Engineer: The target is the flagellar export protein FliJ from Nevskia.

Target sequence: MSLSKARLDLLSRVAERNEEEALTALRGAETRLAEQTALHGELGRYLDDYQQRPIASPNPMLLENQRQFIAKLDEALQSQAKAVEAAKGRVAQAREAWMGTRRELRISLLLQEQGAAEDRRIDDRRSQRETDEFALNRHIAAGARYS

Starting minibinder: SKREEVLRAIADLRELVDDSALPEPVKRILKAQLANLREMVEDDPDNADDVGEEVASKVISVAEADRRARAR

Backbone model:
């Protein structure tokens, strides 16, 4: 699209804004992943610490209570592992979106440079015609003197 | 009485859990377990010695886990 400078500048500004928004979304997704990963680690460490305690009582109600507690912690840990995987998926999606906006930004900058180069060629040709017309006019005037 | 001492220890541990830096899912699961322990003692006072030992052990483990969580 070989359009006016103003239109090409607008396209680049839109592409820059889209890239910035996508990068912000990617950073947000990465922060969310880090939060979910930290929670998974905290749950795992708590469960490991608790299981290092010796089982102390032959009371069957306490043993069942303890088994249920460990089972619920395991369930929470597995649920959190799934949340970490989902967050990884969201990072991957945000990264792909951001890479797309980077490609569009590069295209818009190339189009902007192509437009600037074409404008310079037009100006150079105009300046050359004005110089040629000036030289021709002096040639004609000089020829009229000698006739 | 031993029963009253154990019920008070359970309440104190619940407060320790509430004030801790432990992850929210751990707090919720701990508080549910403490409610079950309370019921065991309320339903049969003969459970007080066994539950008392378990509660004392949990105080130590919760306090250590809280200390580690705060150090991060």
């Amino acid at each position: 699209m070989s359009l006016s400078k103003a239109r090409l500048d607008l396209l680049s500004r839109v592409a820059e804004r889209n890239e910035e928004e996508a990068l912000t979304a990617l950073r947000g997704a990465e922060t969310r992943l880090a939060e979910q990963t930290a929670l998974h680690g905290e749950l795992g460490r708590y469960l490991d610490d608790y299981q290092q305690r010796p089982i102390a009582s032959p009371n069957p109600m306490l043993l069942e209570n303890q088994r249920q507690f460990i089972a619920k912690l395991d369930e929470a840990l597995q649920s959190q592992a799934k949340a970490v995987e989902a967050a990884k998926g969201r990072v991957a999606q945000a990264r792909e979106a951001w890479m797309g906006t980077r490609r569009e930004l590069r295209i818009s900058l190339l189009l902007q440079e192509q437009g600037a180069a074409e404008d310079r060629r037009i100006d150079d040709r105009r300046s050359q015609r004005e110089t040629d017309e000036f030289a021709l006019n002096r040639h004609i005037a000089a020829g009229a003197r000698y006739s | 009485s031993k029963r009253e001492e154990v019920l008070r220890a359970i309440a104190d541990l619940r407060e320790l859990v509430d004030d801790s830096a432990l992850p929210e899912p751990v707090k919720r699961i701990l508080k549910a377990q403490l409610a079950n322990l309370r019921e065991m003692v309320e339903d049969d006072p003969d459970n007080a010695d066994d539950v008392g030992e378990e509660v004392a052990s949990k105080v130590i483990s919760v306090a250590e886990a809280d200390r580690r969580a705060r150090a991060r």

Analyst: All structures and binding effects here are computational predictions, with no experimental measurements behind them.

Engineer: What does V26E do, in the binder's second helix?

Analyst: It underperforms the starting design by a wide margin in silico. V26 rests against target Y46, and the mutant has no reliable predicted pose. A charge probably fits poorly where a small hydrophobic side chain meets an aromatic ring. The start remains the baseline.

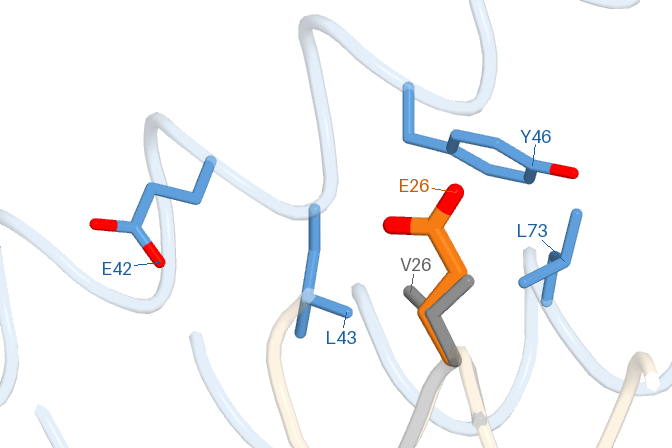
V26E overlaid on the earlier pose near target E42, L43, Y46 and L73, with the old side chain gray, the new one orange and target residues blue. These views use one predicted model apiece and draw its polar contacts as dashes; some don't hold up in repeat predictions, and the text doesn't count them.

Engineer: And E54Q, in the third helix?

Analyst: This also underperforms badly. E54 hydrogen-bonds to target Y50, forms a salt bridge with R53 and lies against L62. Glutamine has a similar shape without the charge, and the placement becomes uncertain, so the contacts cannot establish the cause.

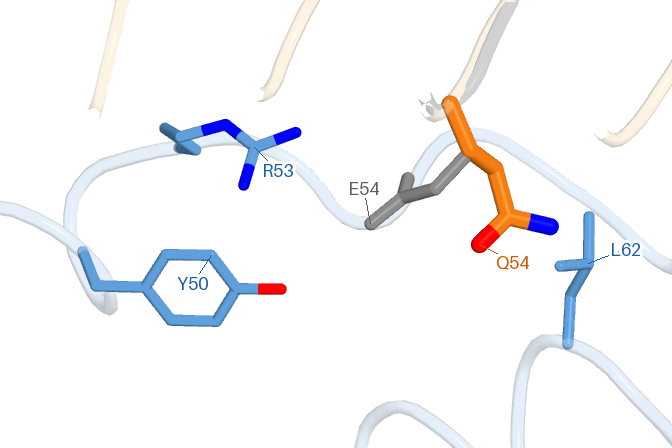
E54Q overlaid on the earlier pose, with target Y50, R53 and L62.

Engineer: How about S57D, a turn further along?

Analyst: It ties with the baseline and is not kept. The serine's hydrogen bond to target R53 disappears, and aspartate finds no lasting partner. Binder E64 gains a salt bridge to R53, which may compensate.

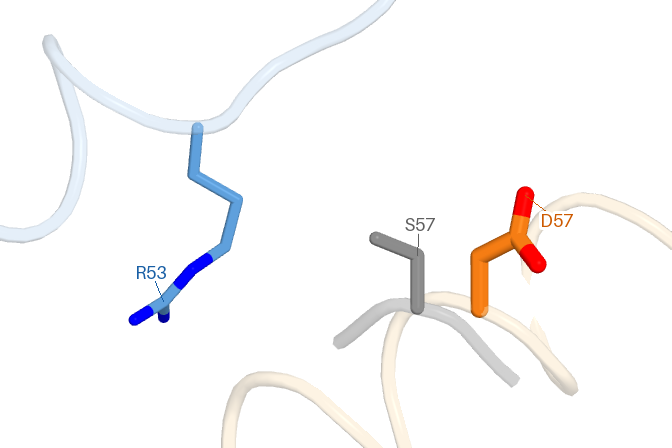
S57D beside target R53.

Engineer: What happens with K58W next door?

Analyst: The mutant heavily underperforms in silico. K58 sits near target R53, so removing one of two positive charges looks attractive, yet tryptophan leaves no dependable pose. Its bulk may be the problem.

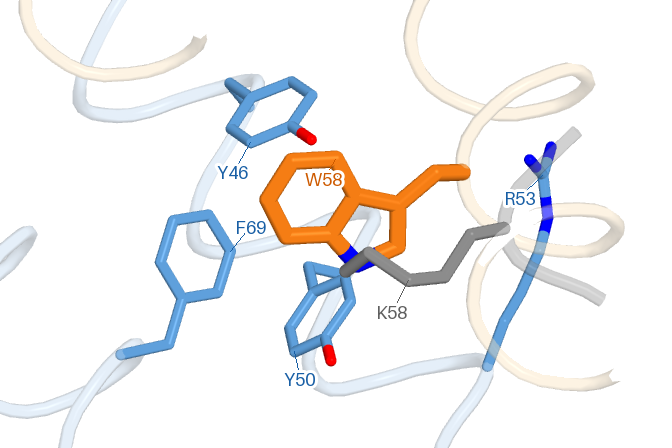
K58W with target Y46, Y50, R53 and F69.

Engineer: And R72W, at the binder's C-terminus?

Analyst: Performance is essentially unchanged, so the baseline stays. R72 touches target R45 despite their like charges, while tryptophan makes no persistent contact. That terminal interaction seems to matter little.

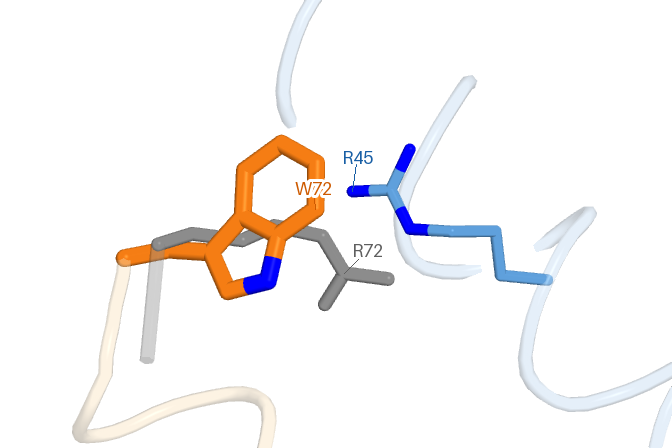
R72W near target R45.

Engineer: What about D50N with A65L, both in the third helix?

Analyst: Together they underperform severely. Binder D50 hydrogen-bonds to target N59 and binder A65 sits against target Y46, but the mutant cannot be placed reliably. Either the lost charge or the larger leucine could be responsible.

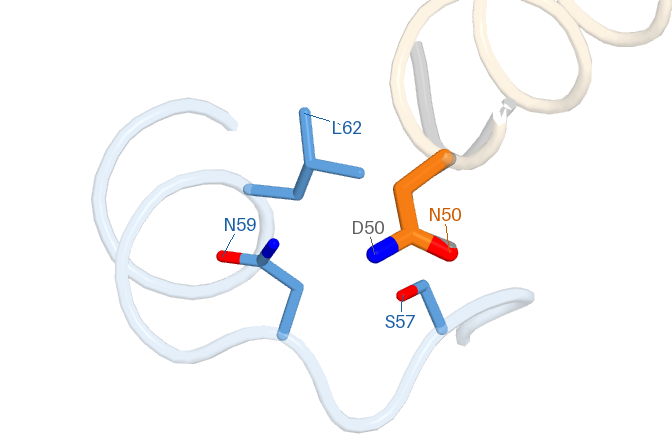
D50N with target S57, N59 and L62.

Engineer: How does N36E, in the second helix, fare with R72H?

Analyst: This pair outperforms the baseline in silico and replaces it. N36 only grazes target N65 and Q68, whereas the longer glutamate hydrogen-bonds to N65. H72 just brushes target R45, and the like-charge pairing is gone. Both changes could help, and their effects are not separated.

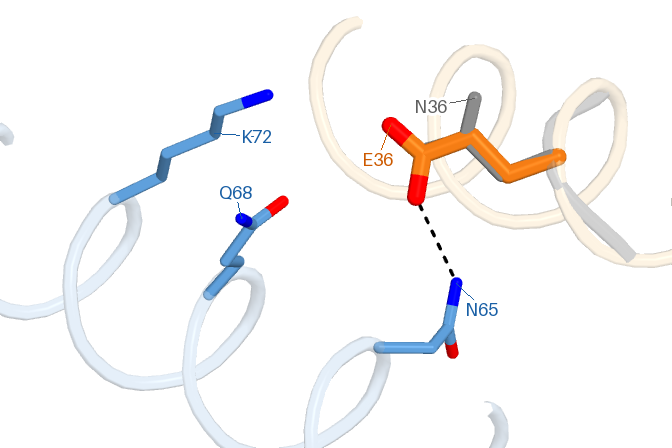
N36E with target N65, Q68 and K72.

Engineer: On that baseline, what does L30S do in the second helix?

Analyst: It outperforms in silico and is carried forward. L30 presses against target F69, while serine only skims Y46 and F69. Binder Q33 gains a hydrogen bond to target Y50 and trades packing against N65 for a backbone hydrogen bond, and binder P23 reaches target L43. The smaller residue may let its neighbors settle closer.

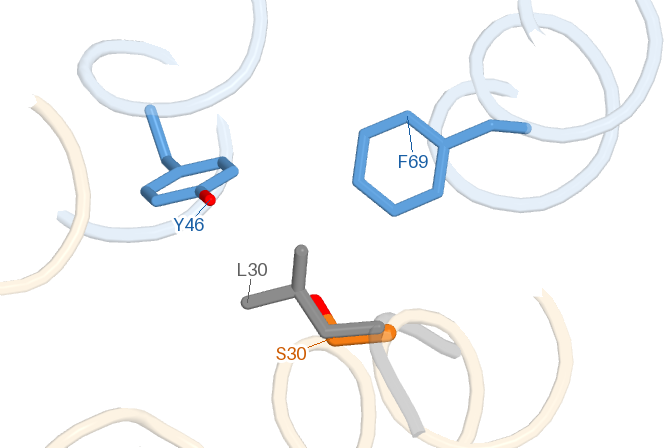
L30S with target Y46 and F69.

Engineer: What comes of P25I, in the second helix, plus E54K?

Analyst: The mutant underperforms sharply, with no trustworthy pose. In the baseline, P25 touches target L43, while E54 bonds with target Y50, Q66 and R53. Lysine would turn attraction to R53 into repulsion, a plausible cause, though it is not tested alone.

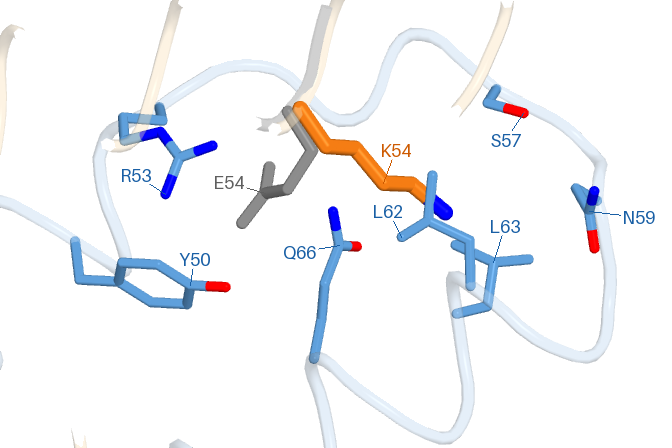
E54K overlaid on the earlier pose, with target residues including Y50, R53, L62 and Q66.

Engineer: And S61F with A63R, in the third helix?

Analyst: They outperform in silico, and both join the baseline. S61 hardly reaches target Y46 and R53, but phenylalanine lies against Y46, D49, Y50 and R53, where tyrosine rings and an arginine suit an aromatic partner. Binder L22 also regains contact with target Y46, although some hydrogen bonds elsewhere are lost. Binder position 63 has no stable target contact before or after, so F61 is the likelier contributor, but no mutant isolates it.

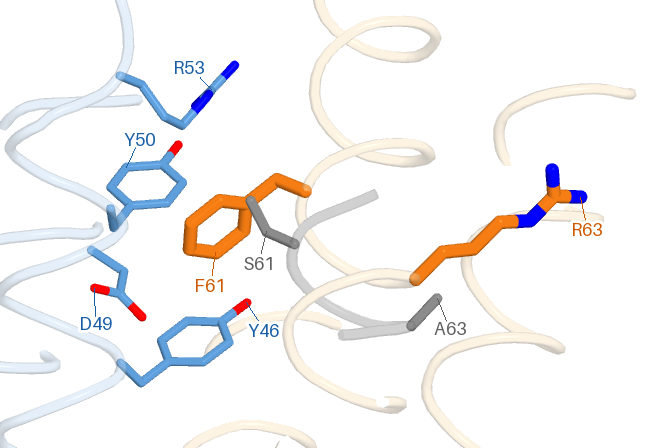
S61F and A63R with target Y46, D49, Y50 and R53.

Engineer: What about K31R and L37M, in the second helix?

Analyst: They come out level with the baseline and are dropped. Neither residue at binder position 31 engages the target. At 37, leucine touches target N65 and methionine touches L62 instead, apparently an even trade.

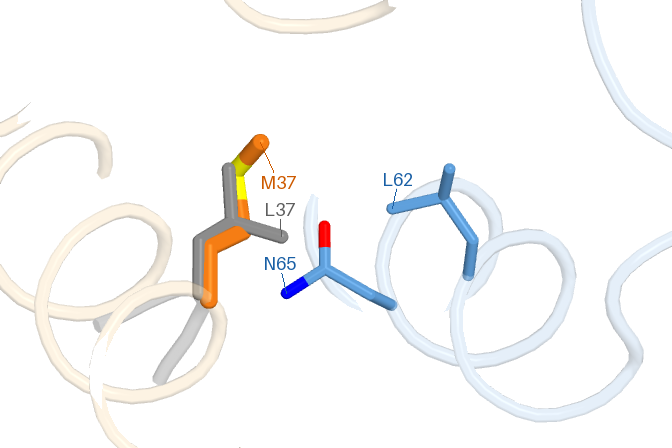
L37M with target L62 and N65.

Engineer: Suppose L37M comes with N47H, in the third helix?

Analyst: That is another tie, and neither is kept. Methionine again shifts to target L62. N47 is at the fringe of target N59 and M61, and histidine sits more fully against M61, without a net predicted benefit.

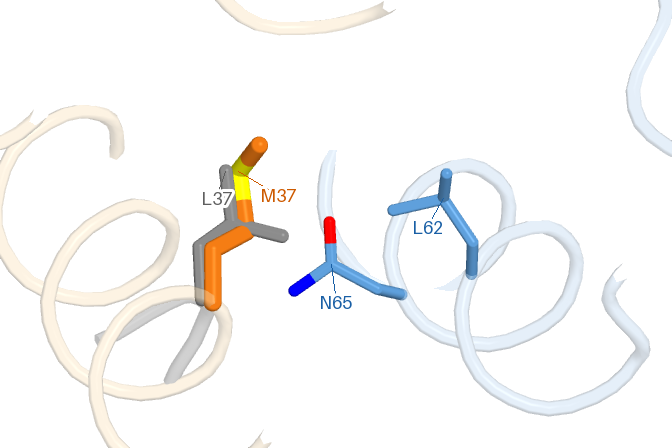
L37M beside target L62 and N65.

Engineer: How do Q33W and V51A do, in the second and third helices?

Analyst: They underperform greatly in silico, leaving the binding mode unresolved. Q33 hydrogen-bonds to target Y50 and N65 and leans on F69, a polar arrangement that bulky tryptophan probably cannot reproduce. V51 scarcely meets target L62, but shrinking it might disturb the binder's own packing.

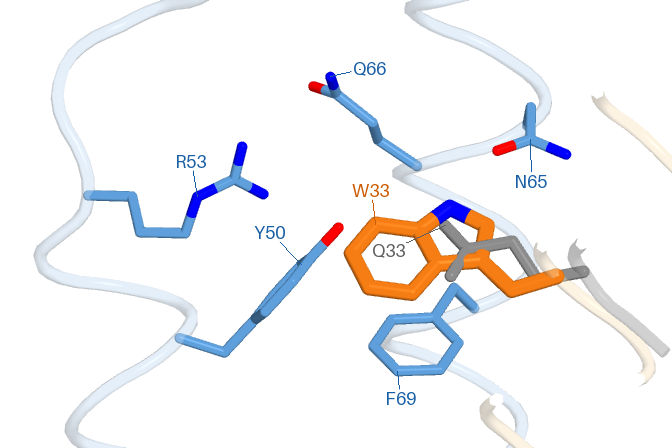
Q33W overlaid on the earlier pose, with target Y50, R53, N65, Q66 and F69.

Engineer: And L37M alone?

Analyst: It matches the baseline, so leucine stays. Contact moves from target N65 to L62, and binder Q33 and N47 recover hydrogen bonds to target N65 and N59, respectively. Extra bonds do not necessarily improve a design.

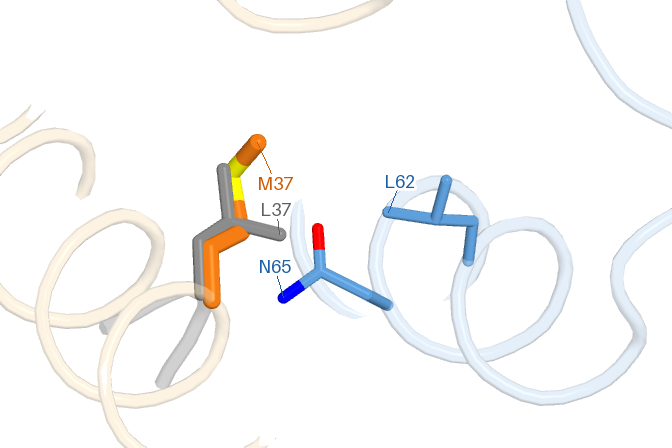
L37M near target L62 and N65.

Engineer: What about L22K, in the loop before the second helix, with E54R?

Analyst: This mutant underperforms by a large margin and has no convincing pose. L22 normally covers part of target Y46, and E54 pairs with target R53. Placing one positive charge at a hydrophobic contact and another beside an arginine could hurt at either site.

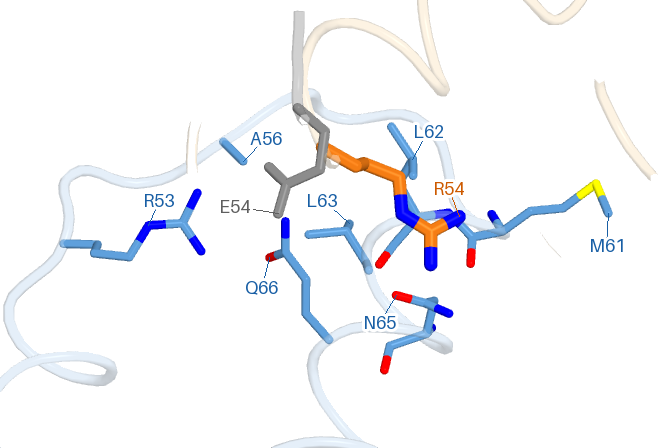
E54R overlaid on the earlier pose, with target residues including R53, L62 and Q66.

Engineer: What does S30W do together with A69Y, late in the third helix?

Analyst: In silico, the pair strongly underperforms. Both positions previously made only glancing contact. Now W30 hydrogen-bonds to target Y46 and presses on Y46, Y50 and F69, while Y69 bonds to the backbone of target E42. However, binder Q33 loses its hydrogen bond to target Y50, and binder E54 its bond to Q66. The added bulk may displace a better overall fit.

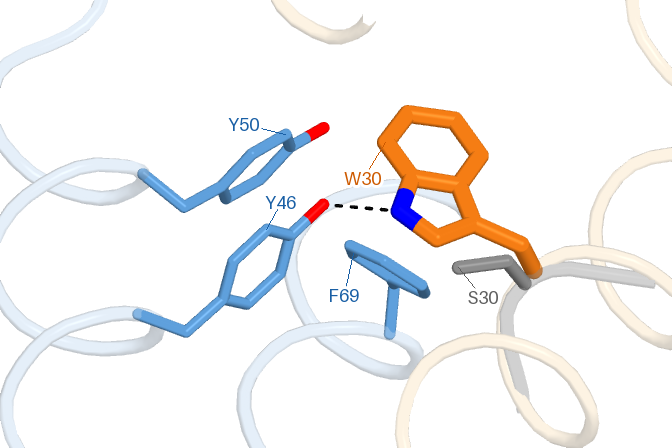
S30W with target Y46, Y50 and F69.

Engineer: And A65S?

Analyst: It makes no appreciable difference and is not adopted. Alanine and serine both sit against target Y46, suggesting that a small side chain fits even with a hydroxyl.

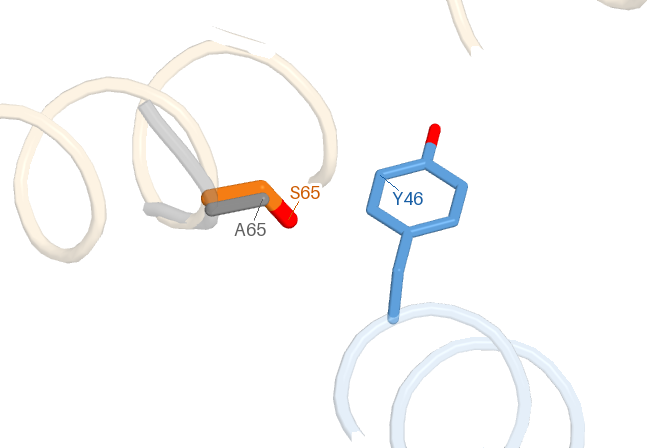
A65S beside target Y46.

Engineer: How about P25I with I29E, both in the second helix?

Analyst: The result is on par with the baseline, which stands. I25 keeps the proline's contact with target L43 and adds A76. E29 meets target F69, K72 and L73 just as isoleucine does, and the nearby lysine may make its charge tolerable. This also points toward E54K as the trouble in the earlier P25I pair.

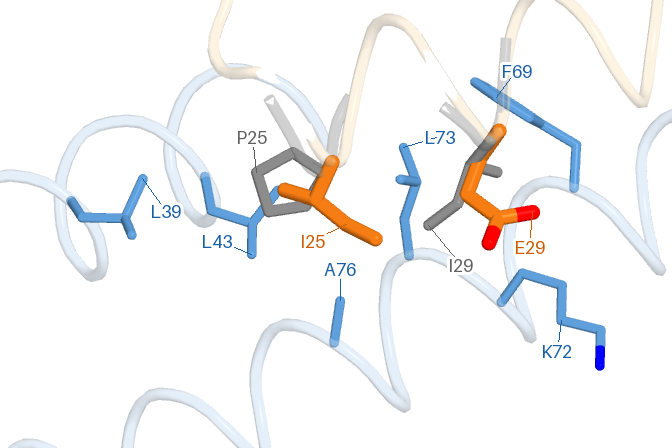
I29E and P25I with target L39, L43, F69, K72, L73 and A76.

Engineer: What happens with the loop mutation P23K plus E54I?

Analyst: It performs about as well as the baseline and is not retained. P23 touches target L39, E42 and L43; lysine exchanges L43 for A38 and adds a backbone hydrogen bond to E42. I54 gives up the bonds to target R53 and Q66 and only grazes I55, A56, S57 and L62. Binder L22, P25 and V26 pick up contacts with target L39 or E42. That shift may compensate, so the salt bridge is not always required.

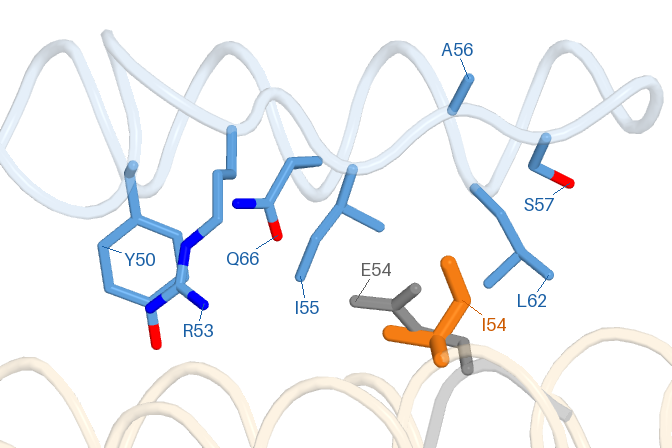
E54I with target Y50, R53, I55, A56, S57, L62 and Q66.

Engineer: Which design is best overall?

Analyst: The one carrying L30S, N36E, S61F, A63R and R72H. It far outperforms the start in silico, and its interface is predicted with confidence.

Final sequence: SKREEVLRAIADLRELVDDSALPEPVKRISKAQLAELREMVEDDPDNADDVGEEVASKVIFVREADRRARAH

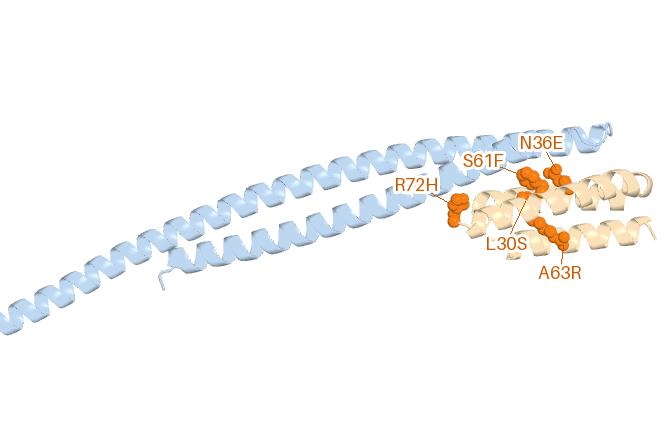
The final complex, with the target pale blue, the binder pale orange and side chains that differ from the start as orange spheres.

Engineer: What does this target want from a binder?

Analyst: The predictions favor hydrophobic cover for target Y46 from binder L22, V26 and a small residue at 65, with aromatic F61 extending to Y50 and R53. Binder P23 and P25 meet target L43, and binder I29 meets F69, K72 and L73, though these positions tolerate some change. Binder M40 covers target M61 and L62.

Around that packing, they favor polar partners: binder Q33 for target Y50 and N65, E36 for N65, D50 for N59, E54 for R53 and Q66, and R68 for D49. Binder position 30 does best with a small serine.

They disfavor glutamate at binder position 26, glutamine at 54 and tryptophan at 58. From paired mutations, and so with less certainty, they also argue against positive charge at 22 or 54 and tryptophan at 30 or 33.